Reading mutations in a minibinder against a DUF2442 protein

The surface this binder covers, on a DUF2442 domain-containing protein from Bacillota, is built around two exposed strand edges, one in the first half of the chain and one near its end. The 82-residue minibinder lays a strand along each. All structures here are predicted, and the binding outcomes are computed from them rather than measured.

Target sequence: MSNIVSVKPNDDYTLLIELDNRHKIIYDMRPRLQAARFCGLADLNRFKEVKVEHEKTLVWDNLCQITIDEIINMIER

Starting binder: NLSAYRALRLNEVQEARPPDGGPPVTVPYHMTVPLDLAEGAAVERVFRAKGRPDVRVRVTVRMVERDGDALTLRITHEQLPN

In silico complex, binder last:
């Protein structure tokens, strides 16, 4: 069960996501910038405004968000 | 030990425009990506729906750092041309 502890946006359009199980995800957003819901994030200043909501969602605005489950649902042992 | 991790389970989400001109709807895709964390893993999937173009995606996962049991994974989701 993975909740987001923190997110750090980087200048190369990656997000460093720390999970509550100590795992970290470096998520490369650049391929996603082609999608209509994310194309505005090509503006680096806007990309860097990401926040975490409800421990599960990376939010830039009402219409531009992505959940941790969309990135990774579970790491299976 | 990296061999203790066998798979990632992912949800991929795409927007689709309904043919009747309504607002875009979210179309979820579910996939399991087997891992070889020593080399990374890449999986390609094609999603087909009646009346819609095929959607091809590539998911890439690579382990870039380990601190005991804690992993740092690099993940990319890429929509591919048809």
């Amino acid at each position: 069960m993975s909740n987001i502890v923190s997110v750090k946006p980087n200048d190369d359009y990656t997000l460093l996501i720390e999970l509550d199980n100590r795992h970290k995800i470096i998520y490369d957003m650049r391929p996603r910038l082609q999608a209509a819901r994310f194309c505005g994030l090509a503006d680096l200043n806007r990309f860097k405004e990401v926040k975490v909501e409800h421990e599960k969602t990376l939010v830039w605005d009402n219409l531009c968000q992505i959940t941790i489950d969309e990135i990774i649902n579970m790491i299976e042992r | 030990n990296l061999s203790a991790y066998r798979a990632l389970r992912l949800n991929e989400v795409q927007e689709a425009r309904p043919p009747d001109g309504g607002p875009p709807v979210t179309v979820p895709y579910h996939m399991t990506v087997p891992l070889d964390l020593a080399e990374g893993a890449a999986v390609e999937r094609v999603f087909r729906a009646k009346g819609r173009p095929d959607v091809r995606v590539r998911v890439t996962v690579r382990m870039v750092e380990r601190d005991g049991d804690a992993l740092t994974l690099r993940i990319t989701h890429e929509q591919l041309p048809n």

At the start, the binder's fifth strand pairs its backbone with target Lys24, Ile26 and Asp28, while its first strand runs along the target's final stretch, from Asp69 to Arg77. Each mutant carries one new binder mutation and is compared with the parent sequence, meaning the best design so far.

Changing Tyr29 to Phe improves predicted binding. This second-strand position loses a hydroxyl, and neither ring makes steady contact with the target, so the effect is presumably indirect. Binder Arg6 and Ala7 gain contacts with target Ile75, and binder Glu12 gains a hydrogen bond to target Tyr27, while contacts with target Asp69 and Glu70 and a salt bridge to target Asp28 disappear. Phe29 is carried forward.

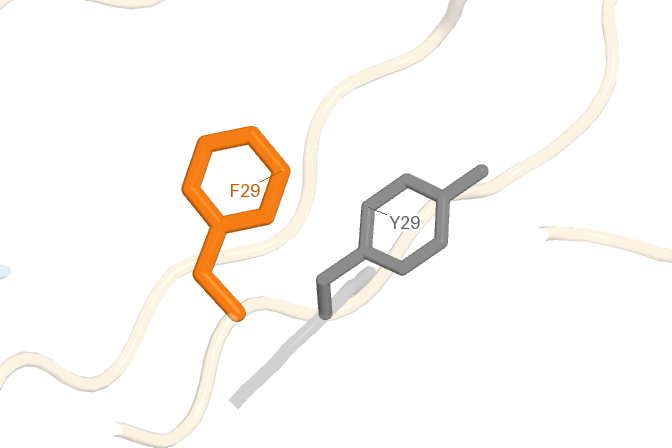
Tyr29 to Phe, overlaid, with the old side chain gray and the new orange; target residues, blue in the close-ups, are too distant to appear here. The close-ups each come from a single predicted structure, whose polar contacts are dashed; the text goes by what most predictions agree on, which may be fewer bonds.

Judged against the parent sequence, the Arg6 to Asp mutant has a firmer predicted hold. Both first-strand residues bond to the backbone of target Ile75 and rest against target Arg77, but Asp adds a salt bridge to that arginine. A polar group without positive charge plausibly suits this neighbor better. Binder Gln14 also gains contacts with target Tyr27 and Arg32. Asp6 joins the parent sequence.

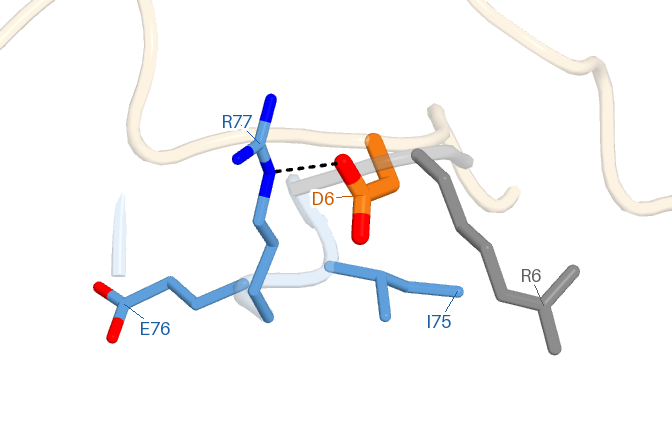
Arg6 to Asp, with target Ile75, Glu76 and Arg77.

With Arg48 changed to Thr, the binder is expected to bind about as avidly as its parent. Neither residue at this third-strand position engages the target consistently, which may be why size and charge matter little. Arg48 stays.

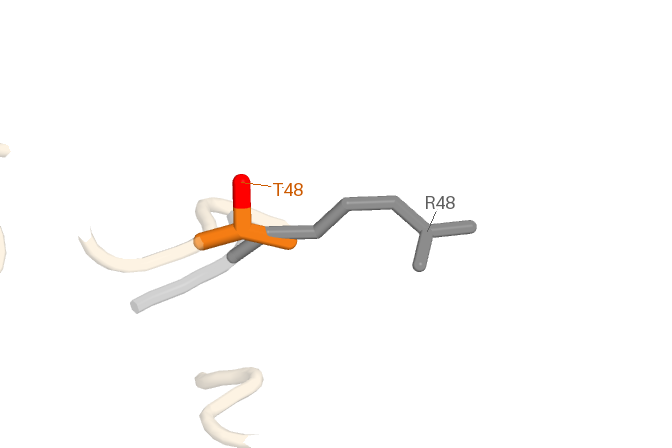
Arg48 to Thr, with no target residue near enough to draw.

Carrying Thr76 to Ser, the binder is essentially unchanged in predicted binding. Both residues only graze target Asp28 from the fifth strand, so threonine's extra methyl group probably contributes little. The mutation is not kept.

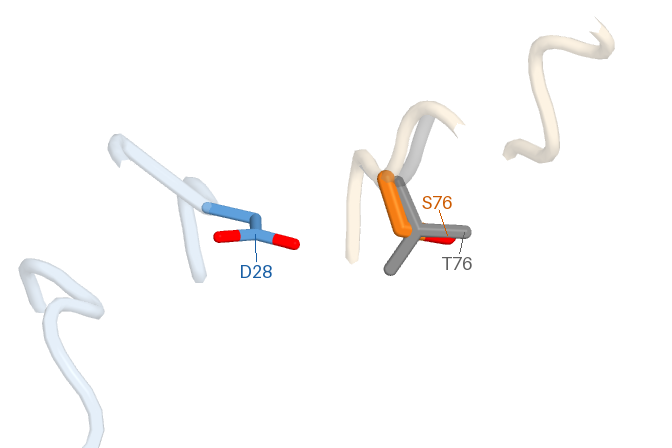
Thr76 to Ser, beside target Asp28.

Arg9 to Ser seems to hurt modelled binding. Serine preserves this first-strand position's backbone hydrogen bond with target Asn73 but loses the packing against target Ile75, suggesting that arginine's long hydrocarbon stem is useful. Farther along, binder Asn11 loses its backbone bond with target Ile71, and binder Gln14 loses its two recent contacts. Arg9 stays.

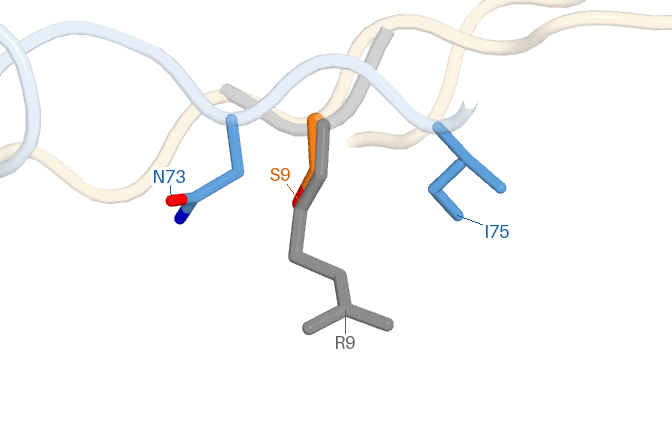
Arg9 to Ser, with target Asn73 and Ile75.

Were the binder to take on Arg17 to Lys, predicted binding would weaken. This loop position keeps both its positive charge and its backbone hydrogen bond to target Gln34, so local contacts do not explain the decline. Binder Gln14 does let go of target Tyr27 and Arg32, which may contribute. The mutant is set aside.

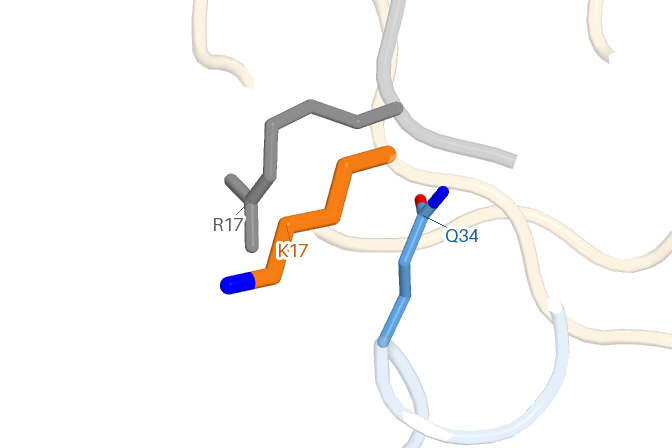
Arg17 to Lys, beside target Gln34.

Next to the parent sequence, the Leu73 to Tyr mutant has a far looser modelled grip. This fifth-strand position still pairs with the backbone of target Lys24 and Ile26, but its packing against target Ile25 is gone. The bulkier, more polar ring probably fits poorly where leucine sits. The binder shifts and, despite some new contacts, its first strand loses backbone bonds to target Asn73 and Ile75. Leu73 is retained.

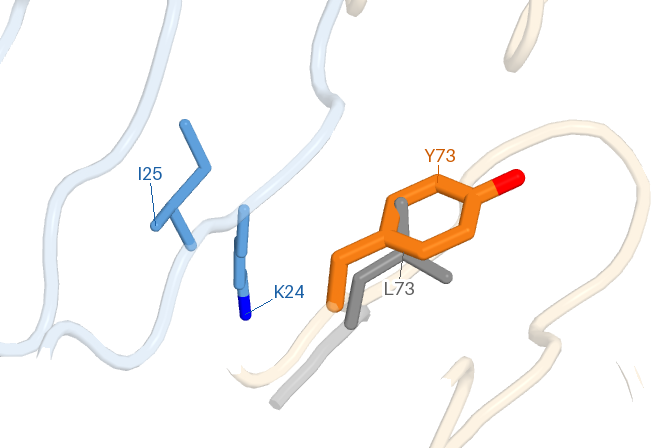
Leu73 to Tyr, with target Lys24 and Ile25.

The Arg17 to Asn mutant is predicted to bind about as tightly as its parent. Asparagine still hydrogen-bonds to target Gln34, as arginine does through its backbone, so a long, positive side chain appears unnecessary in this loop. The parent sequence stands.

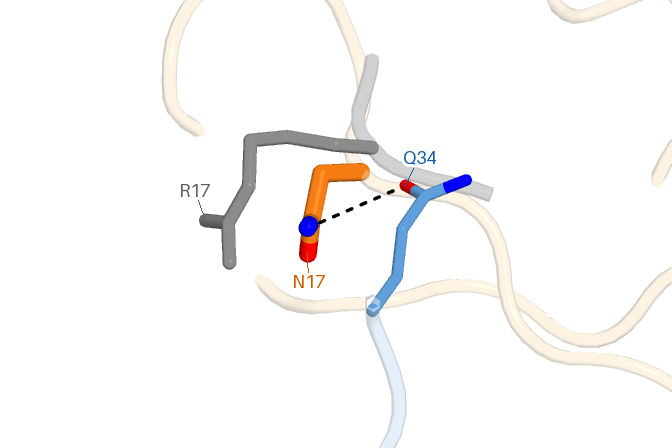
Arg17 to Asn, beside target Gln34.

With Tyr5 changed to Phe, computed binding is about the same. Tyrosine in this loop lies against target Asn21, Met74 and Glu76, whereas phenylalanine only brushes target Ile75 and Arg77. The thinner contact has no clear cost, suggesting that this particular packing is dispensable. Tyr5 remains.

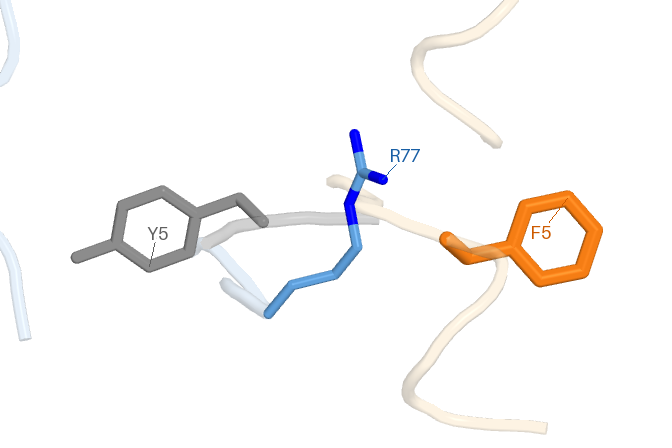
Tyr5 to Phe, overlaid, with target Arg77.

Thr72 to Leu appears to damage predicted binding severely. Both residues lean on target Lys24 and Ile26, so the immediate partners offer no explanation. Threonine's branched side chain favors strand geometry, and leucine may support the fifth strand less well. Elsewhere, binder Tyr5 gains a hydrogen bond, but binder Glu12 loses target Ile71, and binder Gln14 loses target Tyr27 and Arg32. Thr72 stays.

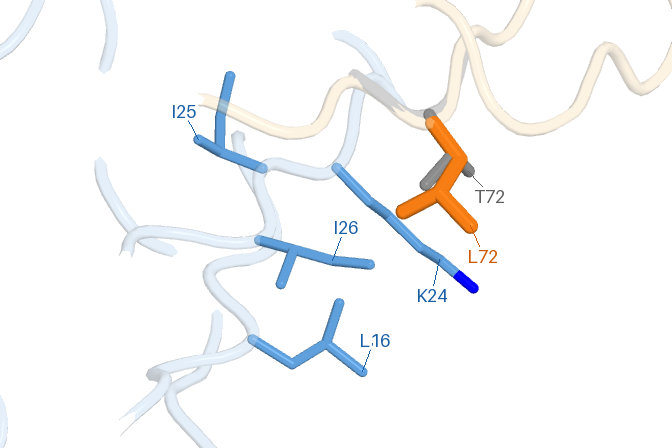
Thr72 to Leu, with target Leu16, Lys24, Ile25 and Ile26.

Adopting Arg74 to Trp would bring a large loss of predicted binding. Arginine lies against target Ile26 from the fifth strand, while tryptophan touches both that residue and target Asp28, with the binder docked differently. The broad, rigid ring may be hard to accommodate in the original arrangement, so an added contact need not be a gain. Arg74 is retained.

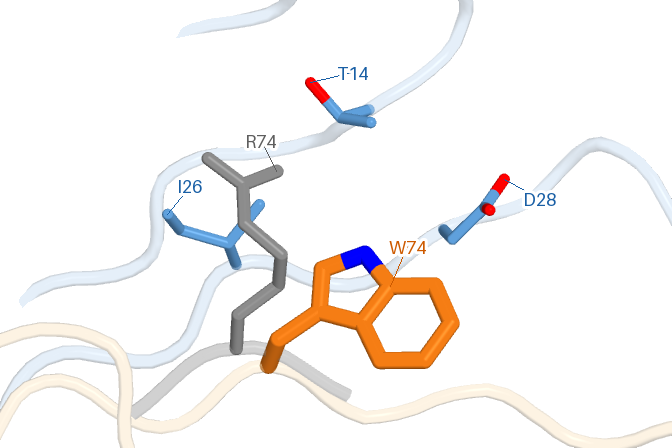
Arg74 to Trp, with target Thr14, Ile26 and Asp28.

Compared with its parent, the His30 to Glu mutant has a computed hold that is neither clearly firmer nor looser. This second-strand position has no lasting target contact in either form, so the new negative charge apparently finds no partner. His30 stays.

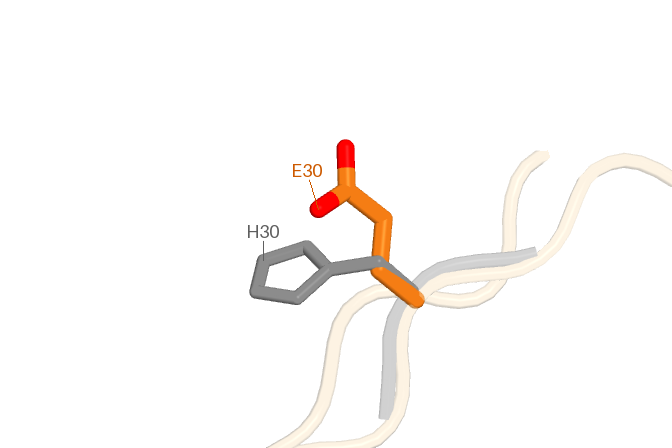
His30 to Glu, with no target residue within drawing range.

The binder with Pro28 to Ala is expected to bind more avidly than the parent sequence. Neither residue touches the target steadily, and the contacts do not explain the gain. Alanine restores the backbone amide hydrogen that proline lacks, which might make the second strand more regular. Ala28 is carried forward.

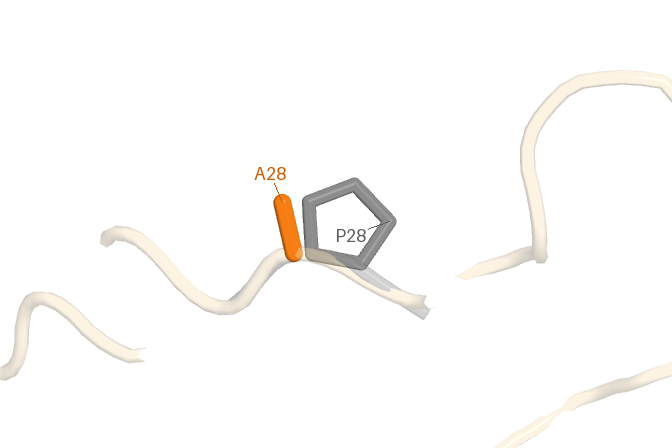
Pro28 to Ala, with no target residue close enough to show.

Carrying Arg17 to Phe, the binder is greatly impaired in modelled binding. In the current parent, arginine both hydrogen-bonds through its backbone to target Gln34 and rests against it. Phenylalanine instead meets target Arg37, and the binder sits differently, perhaps because the aromatic ring favors a competing placement. The mutation is dropped.

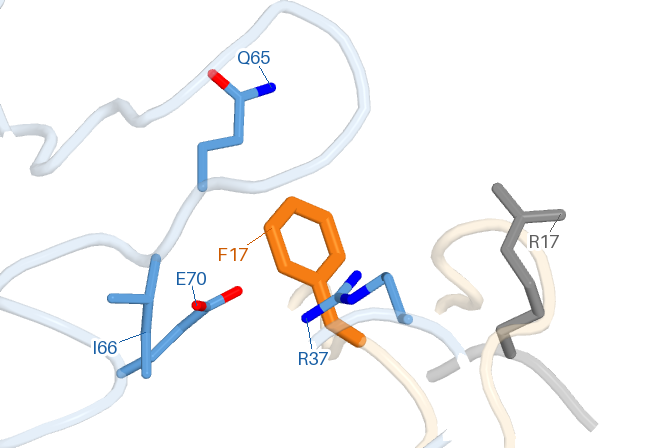
Arg17 to Phe, overlaid, with target Arg37, Gln65, Ile66 and Glu70.

Arg17 to Pro seems to matter little for predicted binding. Proline gives up the backbone hydrogen bond but remains against target Gln34, so that bond looks dispensable. All the tolerated residues here touch Gln34, although the lysine mutant shows that this alone is not enough. Arg17 stays.

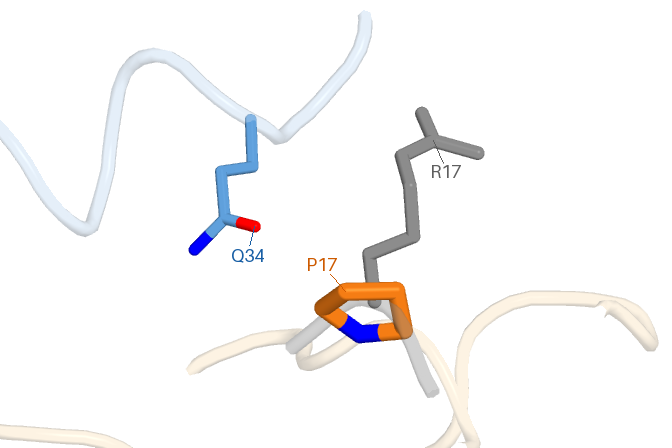
Arg17 to Pro, beside target Gln34.

Were Glu12 changed to Tyr, computed binding would fall sharply. From the first strand, glutamate hydrogen-bonds to target Tyr27 and nestles against that ring and target Ile71. Tyrosine only skims these residues and target Arg32 and Glu70, and binder Tyr5 and Asp6 lose contacts too. The site probably suits a flexible hydrogen-bond acceptor better than a large ring. Glu12 is retained.

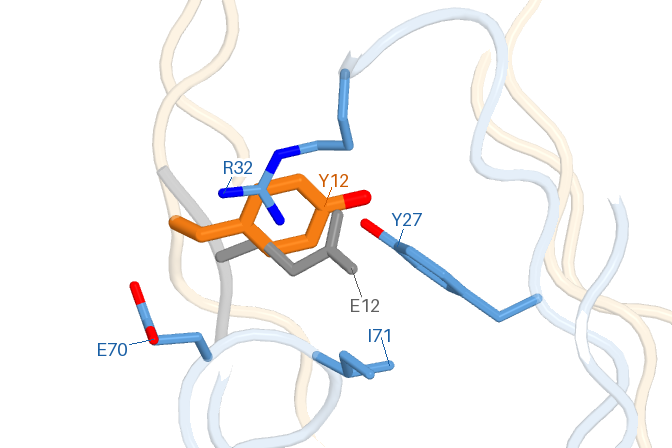
Glu12 to Tyr, with target Tyr27, Arg32, Glu70 and Ile71.

Set against the parent sequence, the Leu35 to Val mutant has a much looser predicted hold. This loop leucine makes only glancing contact with target His23 and Met74. The shorter valine makes no steady contact, and the binder docks differently. Such light contacts hardly explain the loss, so leucine may also help shape the binder itself. Leu35 stays.

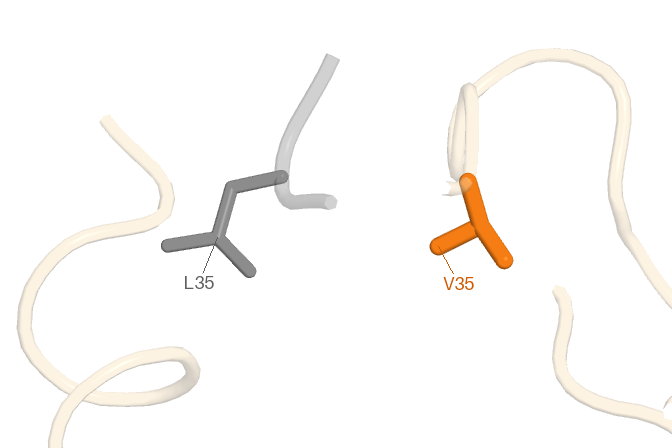
Leu35 to Val, overlaid, with no target residue near enough to draw.

The Asp6 to Tyr mutant is predicted to bind about as avidly as its parent. It gives up the salt bridge to target Arg77 and the backbone bond with target Ile75, and binder Leu10 loses its packing against target Ile71. The ring instead lies against target Ile75 and Glu76, which may compensate. Asp6 remains.

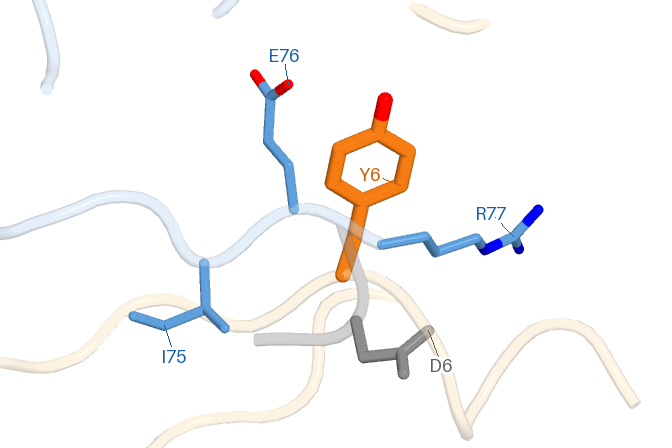
Asp6 to Tyr, with target Ile75, Glu76 and Arg77.

Bearing Asp6 to Leu, the binder is severely impaired in predicted binding. Leucine loses the same salt bridge and backbone bond, yet scarcely reaches target Ile75. Other contacts rearrange, with binder Tyr5 and Leu8 both leaving target Met74. Unlike tyrosine, leucine apparently offers little in exchange for aspartate's interactions, and it is not kept.

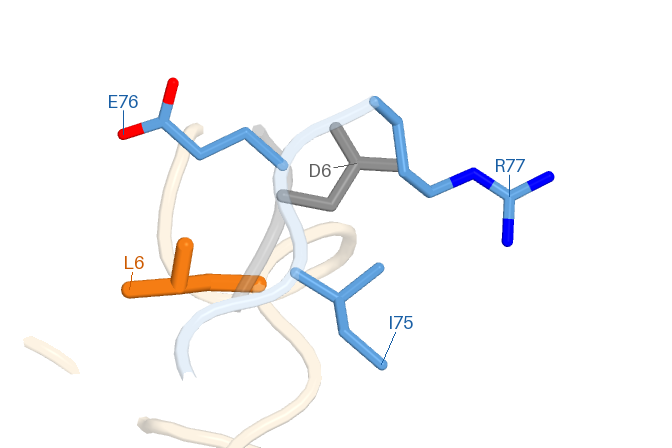
Asp6 to Leu, with target Ile75, Glu76 and Arg77.

The best design overall combines Tyr29 to Phe, Arg6 to Asp and Pro28 to Ala, and is predicted to bind far better than the starting binder.

Final binder: NLSAYDALRLNEVQEARPPDGGPPVTVAFHMTVPLDLAEGAAVERVFRAKGRPDVRVRVTVRMVERDGDALTLRITHEQLPN

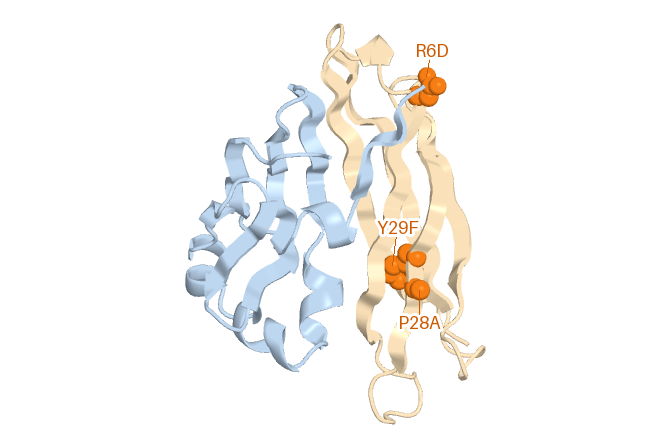
The final complex, with the target pale blue, the binder pale orange and the side chains that differ from the start as orange spheres.

The predictions favor a binder that pairs with both of the target's strand edges. Along target Lys24 to Asp28, binder Leu71, Leu73 and Ile75 supply the backbone bonds. The preferred side chains here are a small, branched Thr72, an aliphatic Leu73 against target Ile25, and a flexible Arg74. The bulkier replacement tried at each is strongly disfavored.

On the binder's first strand, the predictions favor a long side chain at position 9 to cover target Ile75, and Glu12 and Gln14 as hydrogen-bond partners for target Tyr27. Binder position 6 does best with Asp pairing with target Arg77, or Tyr packing nearby. Away from the interface, the binder benefits from Ala28 and Phe29. Beyond the fifth strand, the binder substitutions to avoid are Leu at 6, Ser at 9, Tyr at 12, Lys or Phe at 17, and Val at 35.